User: The target is a NUDIX hydrolase from Actinomycetes.

Target sequence: MATPDFVRELRTQVGSQLLFLPGVTALVFDDRGRLLLNRRSDTGNWAVLGGIVEPGEQPADAAAREVLEETGVRVAVERLVAVLTSEEVNYPNGDLAQFLSVVFRCRAVSGEARVADDESLEVGWFALDALPKLSERSLAVIACAAGDGPAWFRAPLS

Starting minibinder: SYYYFYFDDDYYDDAYYDFDTEAGYRAYLARLRRLYERLRAAGFGPELAVLMAQIRRIERKLQ

The two are predicted to dock like this:
């Protein structure tokens, strides 16, 4: 995913200061229950799909758009899985960001998964018992998506 | 020059997940076990199978 224009404009005004941005994560399953992952070009690591919500865009639309742009897969967005705040991201150029992330479970409905932009080295389907290395946060929301429970959030601090 | 969205923190934890070393595998396993217990305490049940599969996979590598 390329840097959205609205973020580029904010950076011209505020420099490298922390920006708190809206993000989505799309947990995409095929009819065999396999999860779609991409291997990121910036890190070389496998990750769940996602991106930044654009001004005027609904989160579910952003989730579907990001999956299509990155992989060529069209999805039905089925349910909200979780809402959480990411860790702070310190980009190589010194910029700081943090994301409010809305996580959806999605079902693949058409298209063959492929690398569809420059942001992925690979795209692939993984059985849930044979996932590659993923962060604990990714594994937590994947677990939420595999179940039938209500959308997950951390309980507020008392 | 591009802002890649980072939901997960794998980008900043690459050294933490160094599977070329036994220490890297142990660090990952410890984090997964803590996560398992937190989610179990929060009421997760069958959905923990995903996490348990990863835990067992790492345990087999460390035998």

Every structure and binding outcome here is predicted, not measured.

The first candidate combines p.Phe5Tyr and p.Leu51Asn. The binder's loop residue Phe5 nestles against target residues including Val24, Ile52 and Phe99, while Leu51, in helix 2, meets target Leu139. What happens?

Model: It is predicted to bind worse than the start, which remains the incumbent. No reliable pose emerges. Both edits add polarity at hydrophobic contacts, a plausible cost.

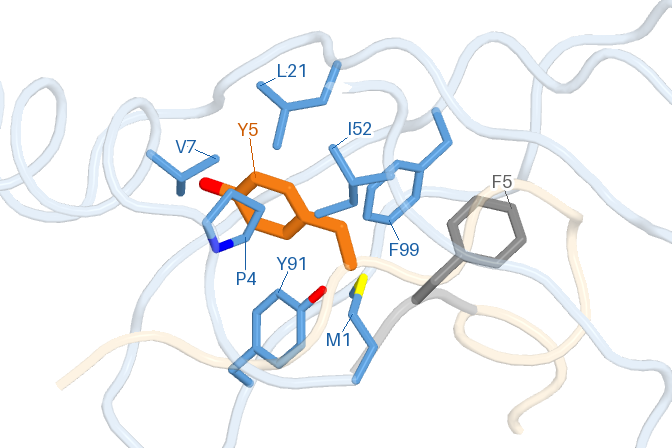
Binder p.Phe5Tyr overlaid on the earlier pose, old side chain gray and new orange, with target residues including Ile52 and Phe99 blue. The close-ups each come from a single predicted structure, whose polar contacts are dashed; the text counts only contacts that most of the models share.

User: What about p.Tyr4Trp with p.Val50Leu? Tyr4 makes a backbone hydrogen bond to target Tyr91, and Val50 touches target Leu128.

Model: This comes out behind in the prediction. Its placement is uncertain, so crowding by the larger side chains is only a guess.

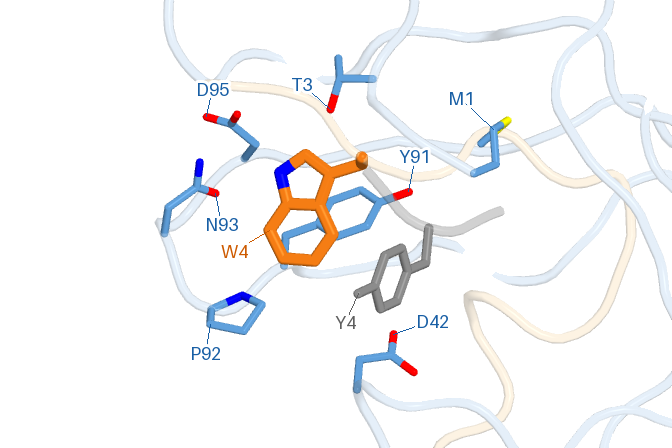
Binder p.Tyr4Trp overlaid on the earlier pose, near target Tyr91 and Pro92.

User: And the loop edits p.Asp9Leu and p.Tyr11Val? Asp9 lies near the like-charged target Glu87, and Tyr11 against target Thr43.

Model: Predicted binding is about level, so the incumbent stays. Leu9 meets target Thr25 and makes a backbone hydrogen bond to target Arg137, while Val11 has no lasting contact. Relieved repulsion may offset lost packing.

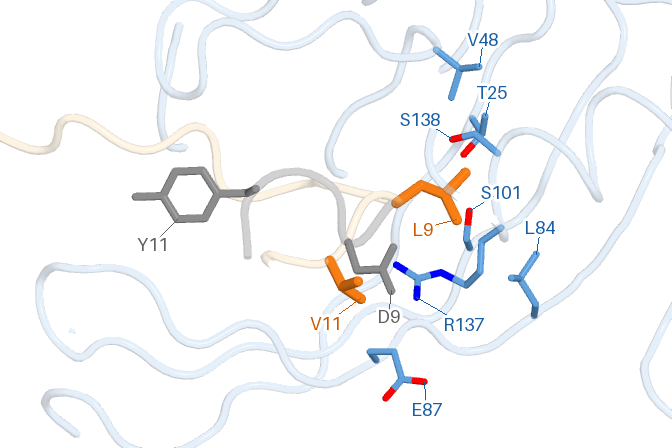
Binder p.Asp9Leu and p.Tyr11Val, with target Thr25, Glu87 and Arg137.

User: Next are p.Asp18Phe and p.Leu32Ile. Loop residue Asp18 has no steady partner, and Leu32, in helix 1, grazes target Leu139.

Model: The candidate is predicted to bind better and becomes the incumbent. Phe18 rests against target Asn45, Lys133 and Leu134, and Ile32 against target Leu139. Added nonpolar packing probably helps, though neither edit is isolated.

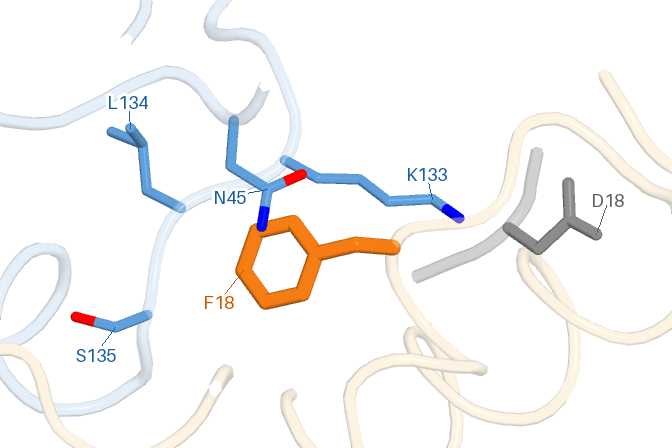
Binder p.Asp18Phe beside target Asn45, Lys133 and Leu134.

User: How do p.Asp9Trp and p.Tyr28Glu fare? Asp9 now skims target Val89 and Arg137. Tyr28, in helix 1, lies against target Lys133 and hydrogen-bonds to the target's Leu134 backbone.

Model: They come out behind in the prediction. The binder shifts: Trp9 reaches target Ser86 and Arg137, but Glu28 hardly meets target Lys133, and binder Arg31 loses its salt bridge to target Glu136. Those losses may outweigh the new packing.

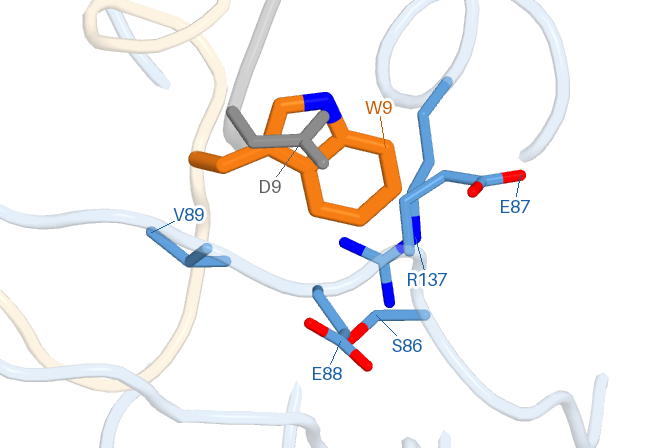
Binder p.Asp9Trp near target Ser86 and Arg137.

User: Consider p.Phe19Gln with p.Arg31Tyr. Loop residue Phe19 has a backbone hydrogen bond to target Lys133, and Arg31, in helix 1, pairs with target Glu136.

Model: This is predicted to bind far worse, with no dependable pose. Tyrosine lacks the charge for a salt bridge, whereas glutamine could keep a backbone bond, so position 31 is the likelier cause.

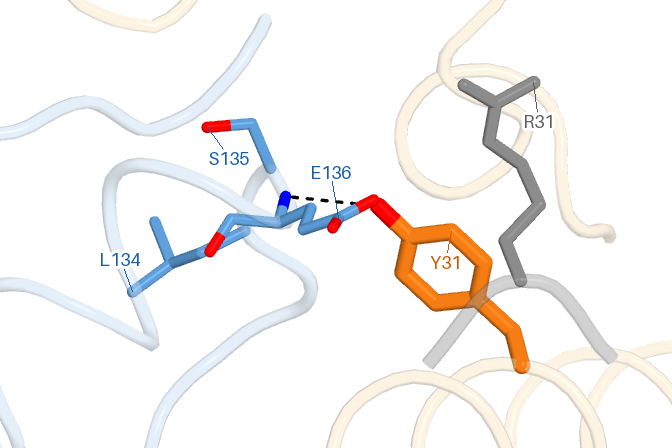
Binder p.Arg31Tyr beside target Glu136.

User: What of p.Tyr4Lys and p.Phe18Ile? Tyr4 brushes target Ala2, Thr3 and Tyr91, and Phe18 covers target Asn45, Lys133 and Leu134.

Model: The prediction puts them behind the incumbent. In a shifted pose, Lys4 meets target Glu119, while Ile18 finds no steady partner. Losing the ring's packing may contribute, but so may the shift.

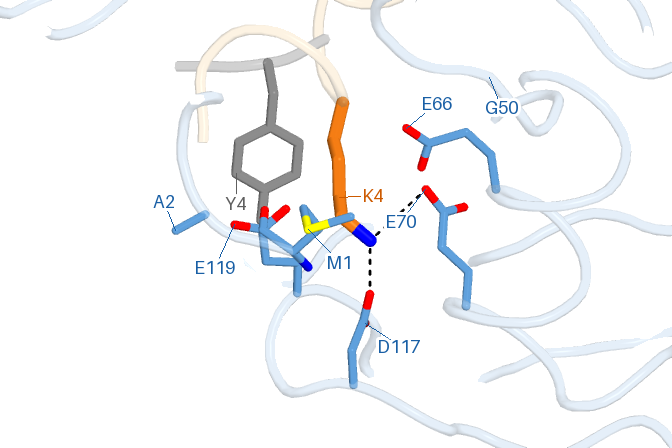
Binder p.Tyr4Lys near target Glu70 and Glu119.

User: And p.Tyr25Ile with p.Tyr28Met? Both helix 1 tyrosines lean on target Lys133, and Tyr28 also bonds to the target's Leu134 backbone.

Model: The pair comes out far behind in the prediction and cannot be placed reliably. Removing both rings and the Tyr28 hydroxyl plausibly loosens the hold on this target loop.

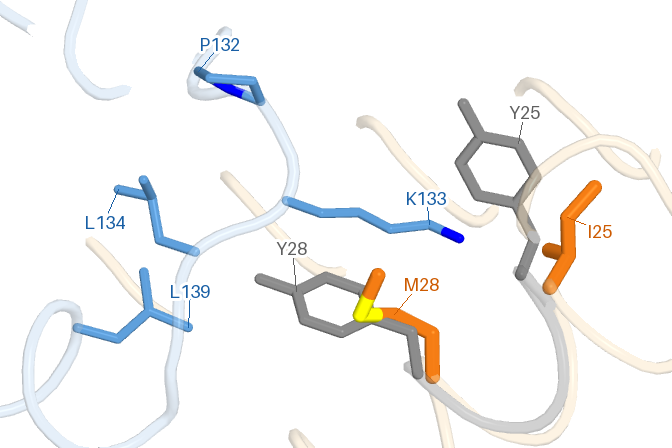
Binder p.Tyr25Ile and p.Tyr28Met overlaid on the earlier pose, near target Lys133 and Leu134.

User: Take p.Phe7Ser and p.Glu47Gln. Loop residue Phe7 contacts target Val48 and Arg137, and Glu47, in helix 2, contacts target Ala143.

Model: Predicted binding is essentially unchanged, and neither edit is kept. Ser7 makes a backbone hydrogen bond to target Tyr91, and Gln47 touches target Ala143 and Gly147. Bonds from helix 2 to the target's Leu131 backbone vanish, perhaps cancelling the gains.

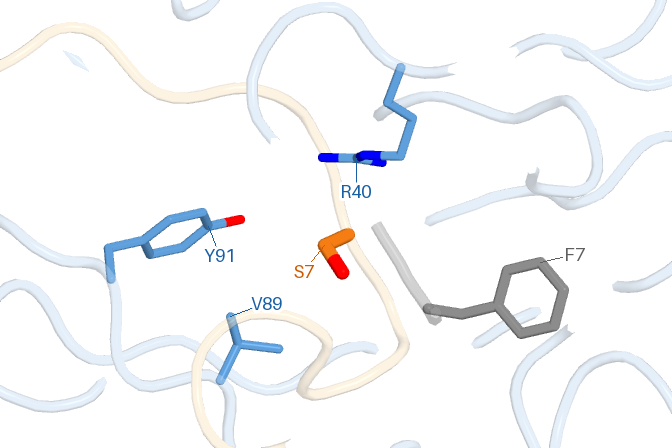
Binder p.Phe7Ser with target Arg40, Val89 and Tyr91.

User: What follows from p.Tyr17Ile and p.Leu35Asn? Loop residue Tyr17 has a backbone hydrogen bond to target Lys133, and Leu35, in helix 1, sits against target Glu136.

Model: The candidate is predicted to bind far worse. Without a trustworthy pose, reasons are tentative: branched isoleucine may distort the loop, and polar asparagine is a poor substitute for leucine in helix packing.

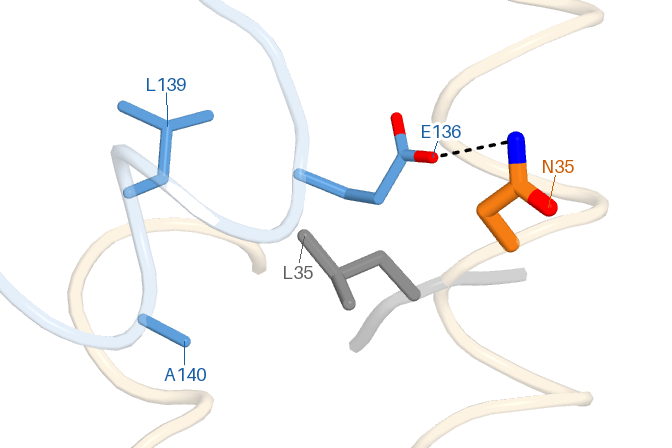
Binder p.Leu35Asn near target Glu136, Leu139 and Ala140.

User: How about p.Tyr6Trp with p.Phe18Gln? Loop residue Tyr6 touches target Phe99, and Phe18 still covers target Asn45, Lys133 and Leu134.

Model: It roughly ties in the prediction, leaving the incumbent in place. Trp6 meets target Arg40, Ala47 and Gly51, while Gln18 has no regular contact. Either tryptophan compensates, or the ring at 18 matters less than its contacts suggest.

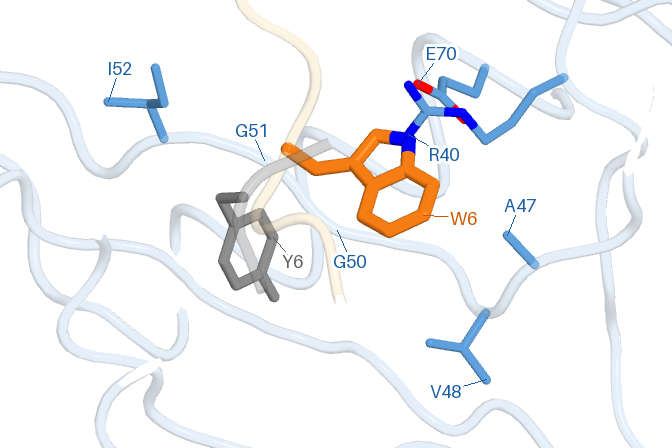
Binder p.Tyr6Trp beside target Arg40, Ala47 and Gly51.

User: And p.Leu51Ile alone? Leu51 rests on target Leu139.

Model: It comes out ahead in the prediction and joins the incumbent. Ile51 only brushes target Leu139 and Ala143, which does not explain the gain. The effect may be indirect: binder Tyr12 now meets target Tyr91, and binder Phe18 adds a backbone hydrogen bond to target Lys133.

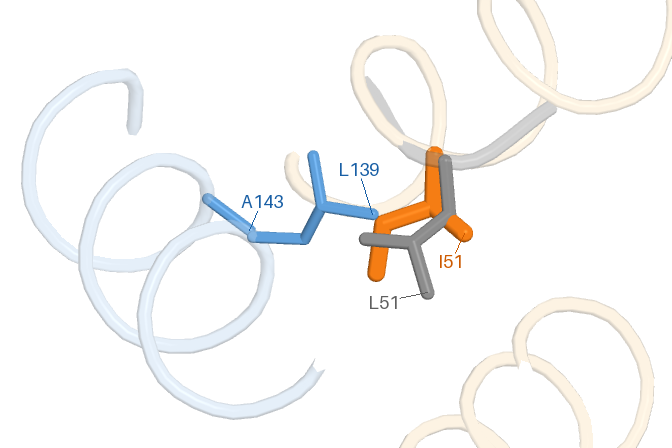
Binder p.Leu51Ile with target Leu139 and Ala143.

User: Next come p.Tyr12Val and p.Tyr25Asn. Loop residue Tyr12 hydrogen-bonds to target Asp42 and touches target Thr43, Val89, Tyr91 and Pro92. Tyr25 leans on target Lys133.

Model: This candidate is predicted to bind far better and takes over as incumbent. Val12 makes a backbone hydrogen bond to target Asn45, and Asn25 hydrogen-bonds to target Lys133. Binder Phe5 gains backbone bonds to target Arg40 and Asp42. A smaller residue at 12 may let the loop settle, and an amide suits lysine, but the credit cannot be divided.

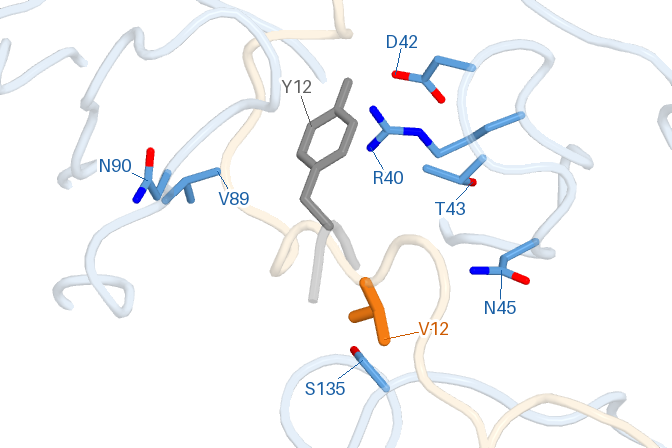
Binder p.Tyr12Val near target Asp42, Thr43 and Asn45.

User: What about p.Phe7Trp and p.Phe18Asp? Phe7 now lies on target Arg40, Gly50 and Gly51, and Phe18 on target Lys133 and Leu134.

Model: They fall far behind in the prediction. Trp7 spreads onto target Gly23, Val24 and Thr25, where binder Asp8 loses packing and a hydrogen bond, and Asp18 holds nothing steadily. The bulky indole may displace Asp8, compounding the lost packing at 18.

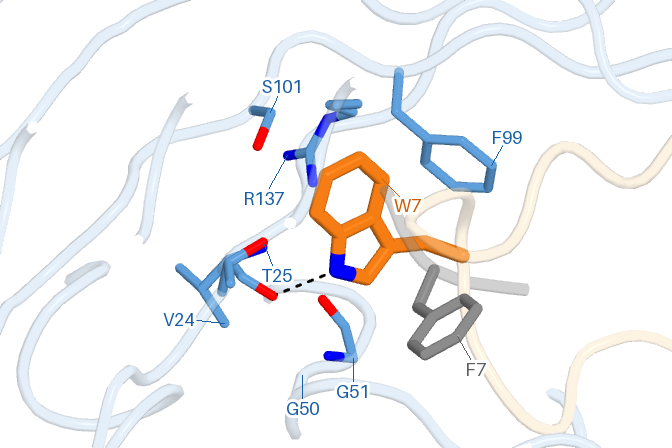
Binder p.Phe7Trp among target Val24, Thr25 and Phe99.

User: And p.Phe7Arg with p.Asn25Tyr? Phe7 has those same partners, and Asn25 hydrogen-bonds to target Lys133.

Model: The pair is predicted to bind worse. Arg7 forms salt bridges with target Glu70 and Glu119 but sits near the positive target Arg40. Tyr25 trades the hydrogen bond for packing, and binder Val12 loses its bond to target Asn45. Repulsion or the lost bonds could be responsible.

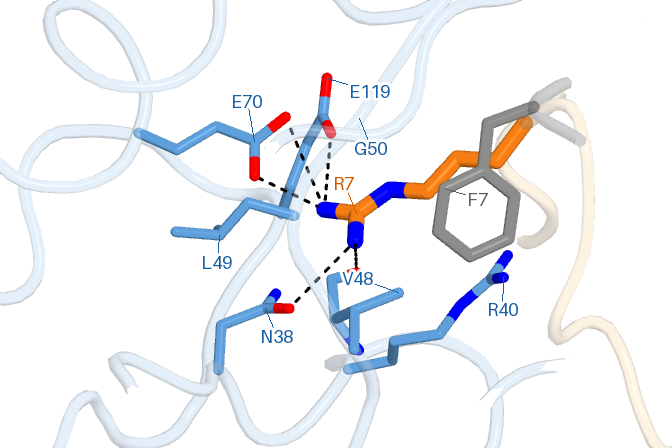
Binder p.Phe7Arg with target Arg40, Glu70 and Glu119.

User: How do p.Phe7Tyr and p.Asp13Glu compare? Phe7 again starts on target Arg40, Gly50 and Gly51, and loop residue Asp13 grazes target Asp42, Thr43 and Pro92.

Model: They are about even in the prediction and are not kept. Tyr7 moves against target Leu21, Ile52 and Phe99, hydrogen-bonding to target Arg11 and Asp95, while Glu13 skims target Asn90. Binder Phe5 loses its backbone bonds, so the rearrangement looks like an even trade.

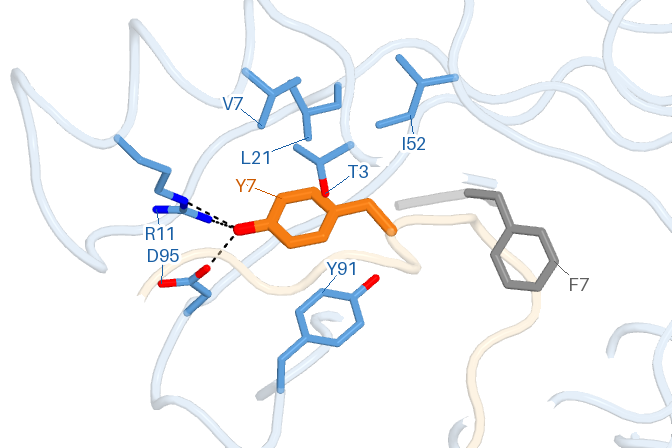
Binder p.Phe7Tyr near target Arg11, Ile52 and Asp95.

User: What of p.Asp13Asn with p.Phe19Gln? Asp13 has those same light contacts, and Phe19 its backbone bond to target Lys133.

Model: Predicted binding hardly moves, so the incumbent stands. Asn13 brushes target Pro92, and Gln19 keeps the backbone bond, which apparently needs no ring. This supports suspecting p.Arg31Tyr in the earlier pairing, although the background differs.

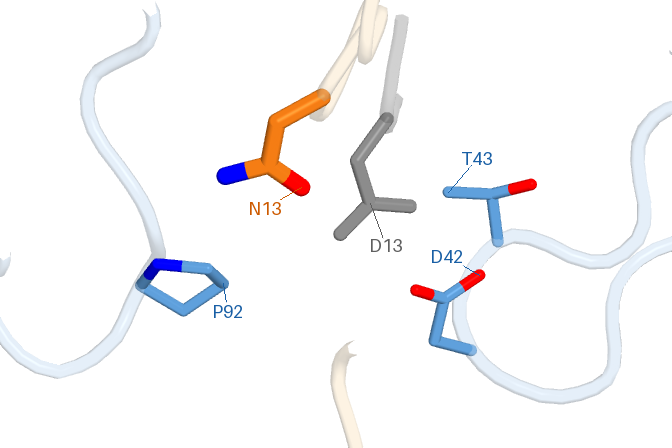
Binder p.Asp13Asn with target Asp42, Thr43 and Pro92.

User: Which design is best overall, and what does this target want?

Model: The best carries p.Tyr12Val, p.Asp18Phe, p.Tyr25Asn, p.Leu32Ile and p.Leu51Ile. It is predicted to bind far better than the start, with a confidently modelled interface.

Its sequence: SYYYFYFDDDYVDDAYYFFDTEAGNRAYLARIRRLYERLRAAGFGPELAVIMAQIRRIERKLQ

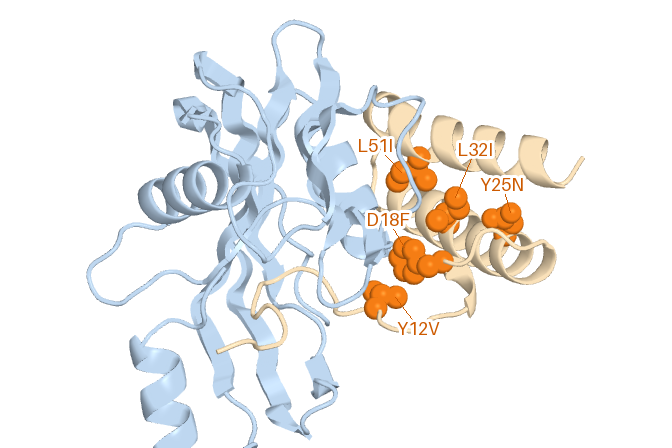
The final complex, target pale blue and binder pale orange, with side chains that differ from the start as orange spheres.

The predictions favor a closely fitted first binder loop. Phe5 makes backbone bonds to target Arg40 and Asp42, and Tyr6 offers a ring to target Leu21 and Ile52 and hydrogen bonds to target Arg11 and Asp95. Acidic Asp8 engages target Thr25, Ser101 and Arg137. Phenylalanine or tyrosine suits position 7, and compact valine appears to suit 12.

Around target Lys133 and Leu134, they favor backbone bonds from binder positions 17 and 19, an amide at 25, tyrosine at 28 and, less strictly, phenylalanine at 18. Along the adjoining target helix, they favor a positive binder Arg31 opposite target Glu136, with hydrophobic side chains at binder positions 32, 35, 39, 44, 50 and 51.

The predictions argue against tryptophan or arginine at 7, aspartate at 18, asparagine at 35 or 51, and replacing binder Tyr28 or Arg31. Each warning comes from paired edits, so the blame on any single residue remains an inference.